# Side-chain substitutions in a minibinder against pseudouridine synthase

The target is a pseudouridine synthase, an enzyme that converts uridine to pseudouridine in RNA. The chain studied may represent a single domain.

Target sequence: MEEKSDEEWILDLQDIADYQFGKGAGEGLFTGDIRIERSRTGRARQIHSEDEYIATHTKGGRLSLGIEGGKRLRKSLEFPAYRVRVGEESEIYVREGKNAFAKFVIDVDPNIRPKDEVMVVGENDCLLAVGRAKMSADAMLDFNRGVAVKVREGQLE

Starting sequence of the 70-residue minibinder: NEELEDEIQEIAYEVDLLMQHAPPGRPMRELLRAYREFQEAVRNGESDEVLYAFAETVFRLIEAVERELQ

The site on the target combines helical residues (E89, Y93, K103 and F104), loop residues (K98, N99, F101 and N144 to V147) and the strand residue K150, offering both aromatic rings and positive charges. The binder meets it mainly through helix 1, with further contacts from helix 3.

All structures and binding outcomes described here are computational estimates, and none has been measured. Each mutant is compared with the parent sequence, meaning the best design available when that mutant is made.

## L17V

Binder L17, in helix 1, rests against target E89, Y93 and F104. With valine in its place, predicted affinity is lower, and leucine is retained. V17 reaches only E89, which suggests that it is too short to cover the two aromatic rings.

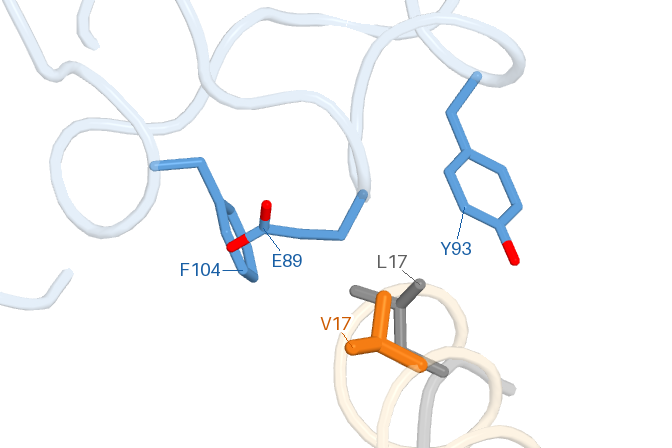
L17V beside target E89, Y93 and F104, with the old side chain in gray, the new one in orange and target residues in blue. Here and below, any dashes link polar atoms that lie close in one sampled model; the text goes by what most predictions agree on, which may be fewer bonds.

## E66D

In helix 3, binder E66 forms a salt bridge with target K103. Shortening it to aspartate leaves the modelled interface about as good as before, and the parent sequence stands. D66 keeps the bridge, so either acid appears able to reach the lysine. Binder E7 also gains a bridge to target R145.

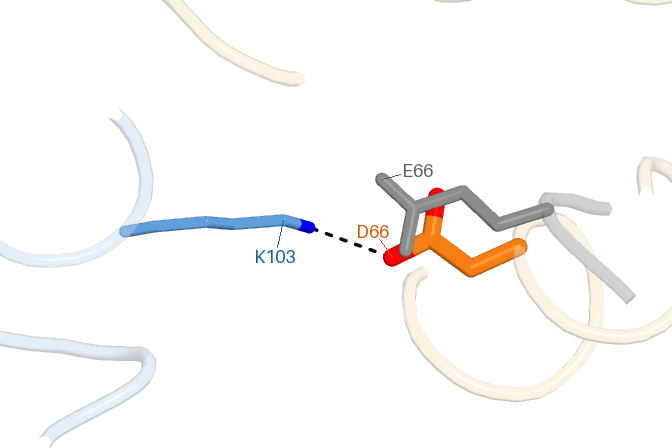
E66D with target K103.

## Q9K and Y13W

This mutant alters two helix 1 residues. Q9 lies against target K98 and F101 and hydrogen-bonds to N99, including its backbone. Binder Y13 hydrogen-bonds to target S90 and contacts S90, Y93, F101 and F104.

The modelled interface deteriorates sharply, and both mutations are discarded. The binder can no longer be placed reliably. Lost hydrogen bonds or the bulk of tryptophan could be responsible, but their effects cannot be separated here.

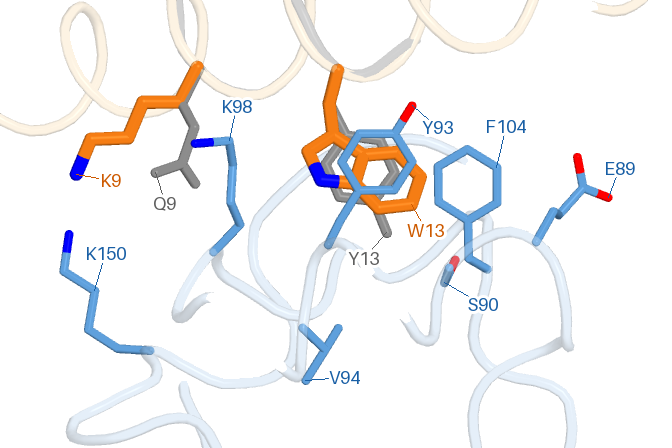
Q9K and Y13W laid onto the earlier design's pose, near target residues including S90, Y93, K98 and F104.

## F59N

Binder F59, in helix 3, leans on target R145. Replacing it with asparagine is expected to hurt greatly, so phenylalanine stays. N59 only grazes the arginine, binder E56 loses its bridge to it, and binder L17 loses contact with target E89. A new bridge from binder E7 to R145 does not compensate. The ring probably helps hold the arginine in position.

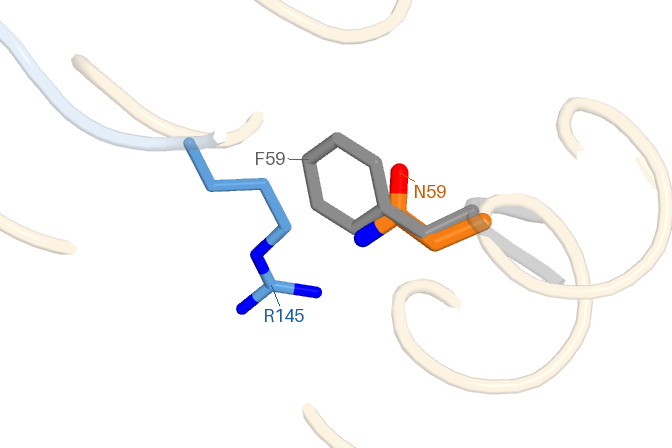
F59N with target R145.

## L17I and R29D

Here binder L17, which touches target E89, Y93 and F104, becomes isoleucine, while R29, a helix 2 residue with no lasting target contact, becomes aspartate. The modelled interface improves, and this mutant becomes the parent sequence.

I17 keeps all of leucine's partners, and binder Y13 exchanges its hydrogen bond to target S90 for one to the N99 backbone. Isoleucine may fit the aromatic surface better, or the charge reversal may suit a site rich in basic residues. Neither mutation can be credited alone.

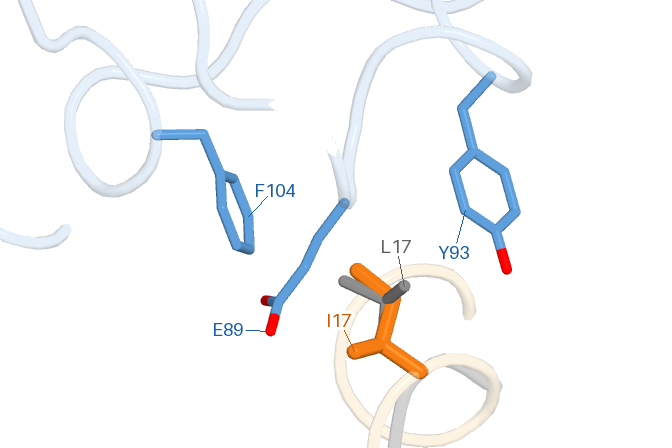
L17I with target E89, Y93 and F104.

## E10W

Binder E10, in helix 1, lies against target F101 and R145 and hydrogen-bonds to the backbone of G146. Predicted affinity is far lower with tryptophan, and the mutation is rejected. No dependable binding pose emerges. The large indole probably fits poorly against this loop, and it cannot accept a hydrogen bond as a carboxylate does.

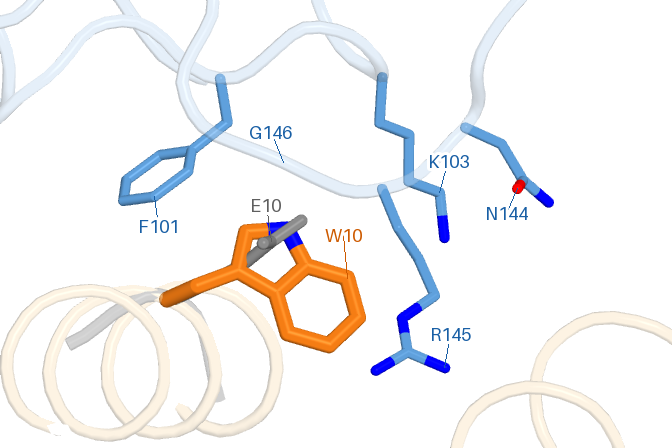
E10W with target F101, K103, N144, R145 and G146.

## E14V

One helical turn along, binder E14 contacts target K103 and F104 and forms a salt bridge with the lysine. Valine makes little difference to predicted affinity and is not adopted. V14 touches both residues without the bridge, while binder E7 pairs with target R145. The charge at position 14 thus seems dispensable when packing survives, although the new pairing may offset its loss.

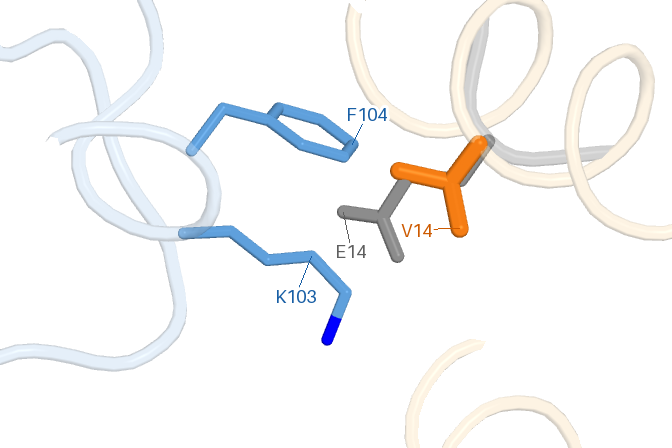
E14V with target K103 and F104.

## E7Q and R33A

Neither E7 in binder helix 1 nor R33 in helix 2 consistently touches the target in the parent sequence. With glutamine and alanine in their respective places, the modelled interface is essentially unchanged, and the parent sequence is kept. The new residues also form no stable contacts, which probably explains the tolerance.

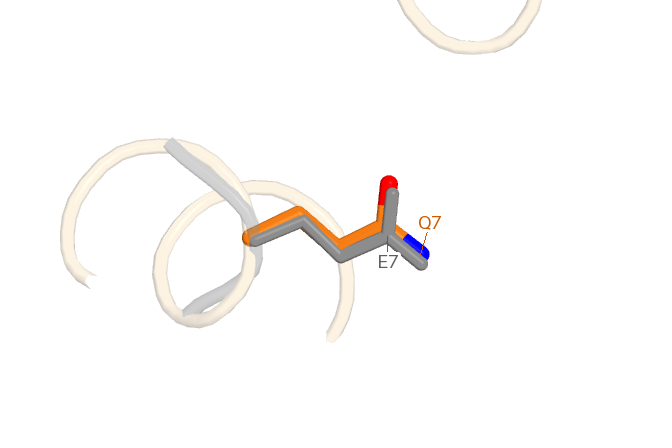
E7Q, with no target residue close enough to be drawn.

## Y13W and E56R

Binder Y13 now sits among target S90, Y93, K98, F101 and F104 and bonds to the N99 backbone, while E56 in helix 3 pairs with target R145. Introducing tryptophan at 13 and arginine at 56 is expected to hurt severely, and neither is carried forward.

W13 retains most of the packing but lacks the hydrogen bond, R56 finds no stable partner, and binder I17 loses target E89. Repulsion between R56 and target R145 is a plausible cause, though tryptophan may contribute.

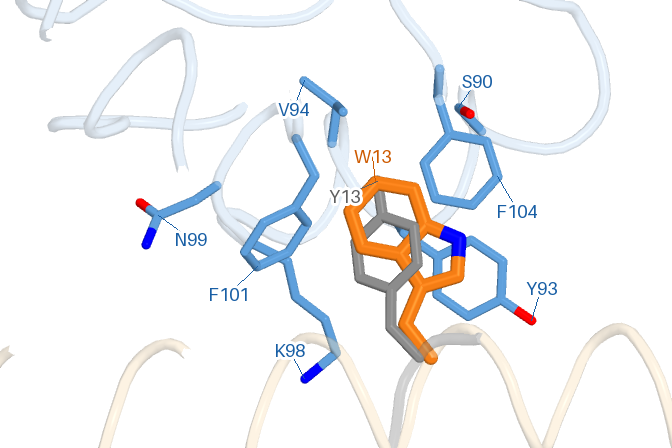
Y13W among target residues including S90, Y93, N99, F101 and F104.

## D6Q

Early in helix 1, binder D6 touches target V147 and forms a salt bridge with K150. The modelled interface deteriorates with glutamine, so aspartate remains. Q6 still meets V147 but loses the bridge, implying that the negative charge matters here.

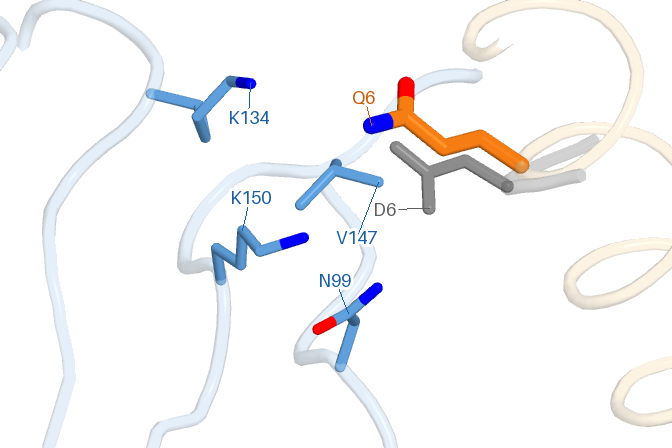
D6Q with target N99, K134, V147 and K150.

## M28L

Binder M28 belongs to helix 2 and has no persistent partner on the target. Predicted affinity stays about level with leucine, and the parent sequence is unchanged. L28 likewise stays out of contact, consistent with a conservative exchange outside the interface.

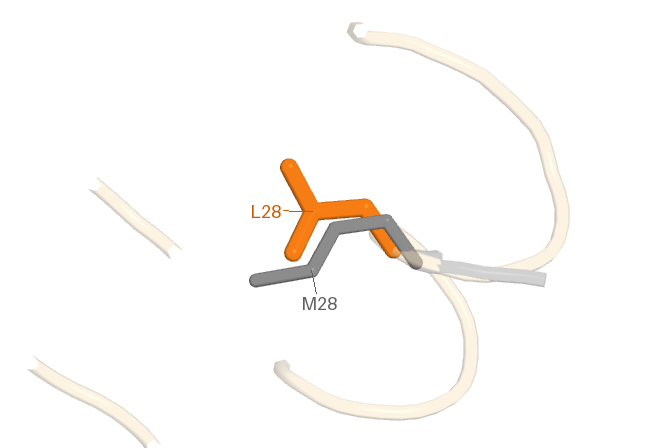
M28L, with no target residue near enough to be shown.

## E10N and E56H

Both glutamates changed in this mutant engage target R145. Binder E56 forms a salt bridge with it, and binder E10 lies against it while also contacting target F101 and the G146 backbone. Asparagine at 10 with histidine at 56 gives much lower predicted affinity, and the pair is dropped.

N10 retains only F101, and H56 makes no lasting contact. Release of the target loop around R145 probably explains the decline, although each mutation's share is unknown.

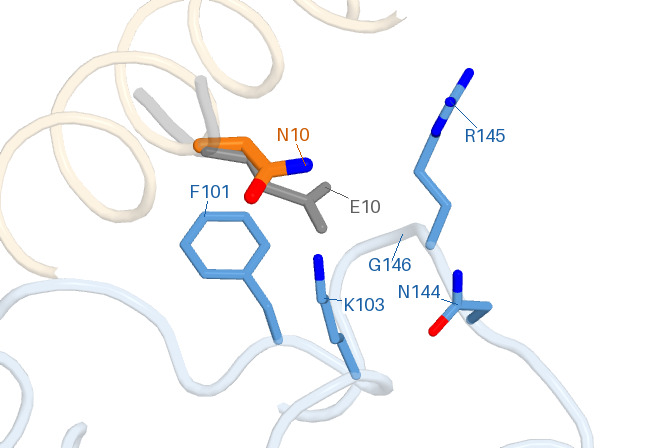
E10N with target F101, K103, N144, R145 and G146.

## E14D

This mutation shortens binder E14, which touches target F104 and pairs with K103, while preserving its charge. The modelled interface deteriorates greatly, and glutamate is retained. The resulting pose is too uncertain for contacts to explain why. Since valine is tolerated, a lost salt bridge alone is an unlikely cause. Aspartate may instead hold its charge too near a surface that needs nonpolar packing.

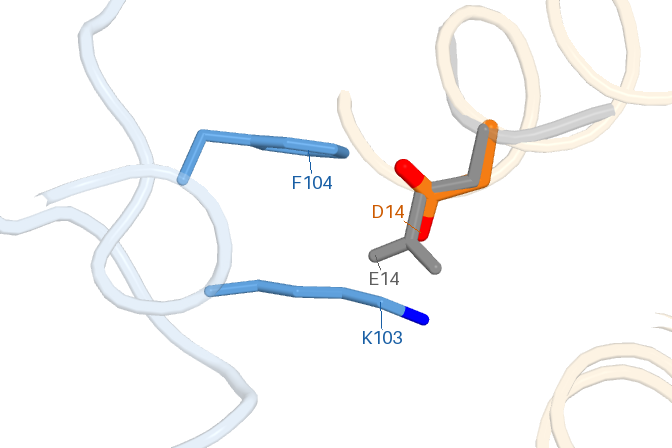
E14D laid onto the earlier design's pose, with target K103 and F104.

## E10D

The same shortening is applied to binder E10, which spans target F101, R145 and the G146 backbone. Predicted affinity is far lower, and the parent sequence stands. D10 touches F101 but loses both the R145 contact and the G146 hydrogen bond. Because the charge is conserved, reach appears essential at this position.

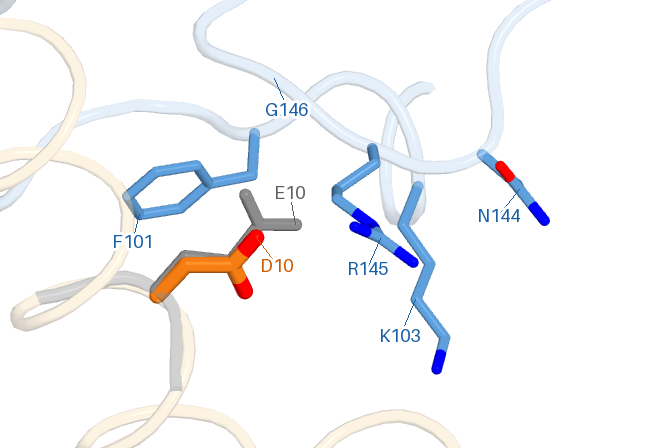
E10D with target F101, K103, N144, R145 and G146.

## E10I and D16I

Isoleucine replaces two acids in helix 1: E10, the partner of target F101, R145 and G146, and D16, which touches and hydrogen-bonds to target Y93. Together the mutations are expected to hurt substantially, and both are rejected. The mutant has no reliable placement on the target. Isoleucine cannot supply either side-chain hydrogen bond, and the other position 10 results suggest that losing E10 could suffice. The effect of D16I remains unresolved.

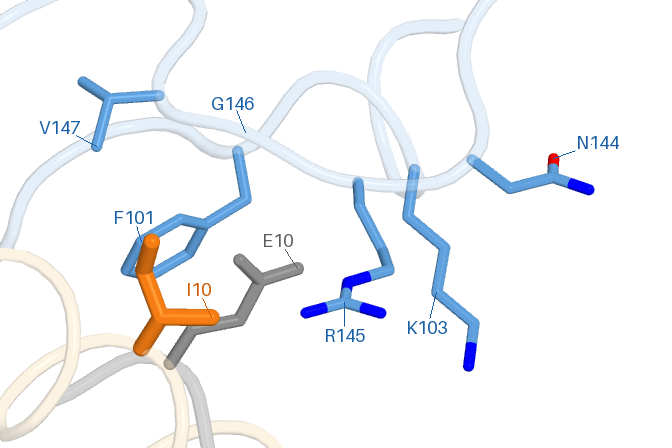
E10I with target F101, K103 and N144 to V147.

## Q9T

Binder Q9 rests on target K98 and F101 and makes hydrogen bonds to N99. With threonine, the modelled interface deteriorates markedly, so glutamine is kept. The binder adopts a different pose, in which T9 bonds to the backbone of target V147. Threonine is probably too short to reproduce the N99 bonds that help set the binder's orientation.

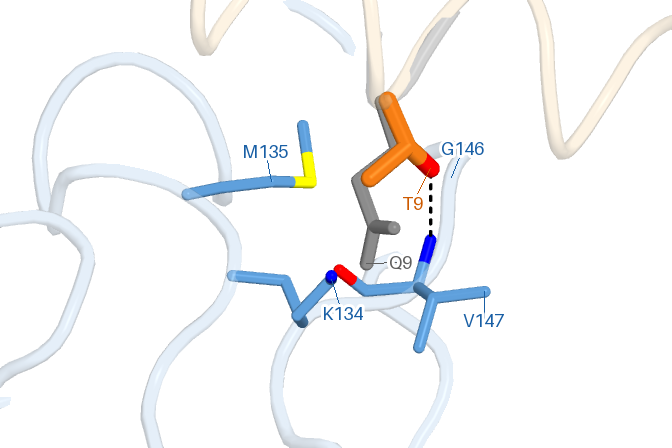
Q9T with the old binder laid onto the new pose, beside target K134, M135, G146 and V147.

## Y13V

Binder Y13 contacts target S90, Y93, K98, F101 and F104 and hydrogen-bonds to the N99 backbone. With valine, predicted affinity is higher, and the mutation enters the parent sequence. V13 touches only Y93 and F101 and makes no hydrogen bond, so the contacts alone do not explain the gain. A compact nonpolar group may let helix 1 settle more comfortably against the aromatic rings.

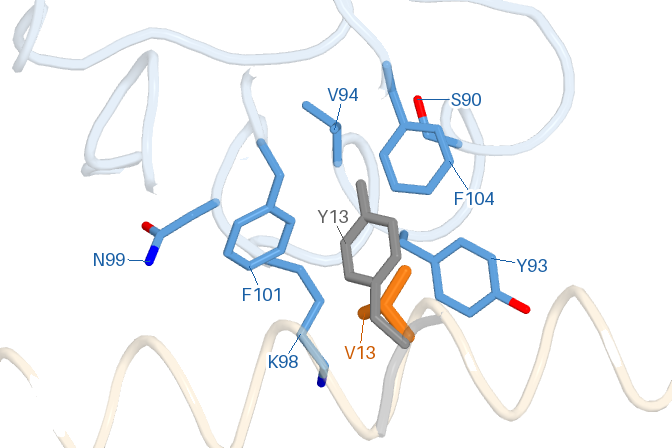
Y13V among target residues including S90, Y93, N99, F101 and F104.

## The design carrying Y13V, L17I and R29D

The best design overall combines Y13V, L17I and R29D. Its interface is predicted with confidence, and its expected affinity is far higher than that of the starting design.

Final sequence: NEELEDEIQEIAVEVDILMQHAPPGRPMDELLRAYREFQEAVRNGESDEVLYAFAETVFRLIEAVERELQ

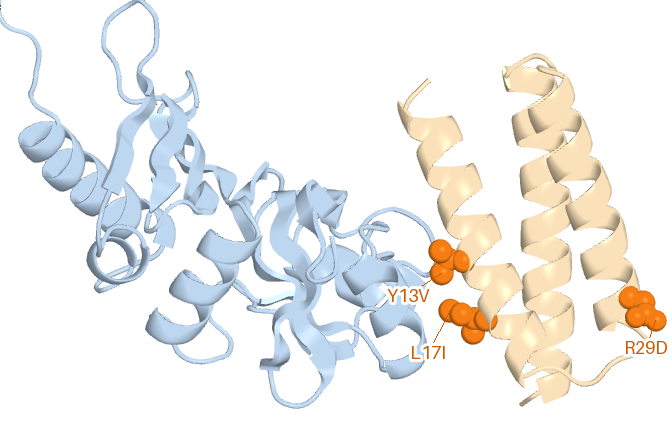
The whole final complex, with the target in pale blue, the binder in pale orange and side chains that differ from the start as orange spheres.

## What the target wants from a binder

The predictions favor a helix anchored by polar side chains of sufficient length: glutamine at binder position 9 for target N99, and glutamate at 10 for target F101, R145 and the G146 backbone. Against the target's aromatic patch they favor aliphatic residues, with valine at binder position 13 and isoleucine or leucine at 17. Position 14 accepts glutamate or valine, both of which contact target K103 and F104.

Around this center, the favored binder has aspartate at 6 for target K150, phenylalanine at 59 for target R145, and either acid at 66 for target K103. Glutamate at 56 is probably worth keeping, although it is changed only alongside other mutations. Binder E2, D16 and Q20 also make contacts, but their individual importance is untested.

The predictions argue against shortening binder residues 9 and 10, placing tryptophan at 10, aspartate at 14 or valine at 17, neutralizing position 6, and trading the ring at 59 for a small polar group. Tryptophan at 13 and arginine at 56 are also suspect, though the evidence against them comes only from double mutants.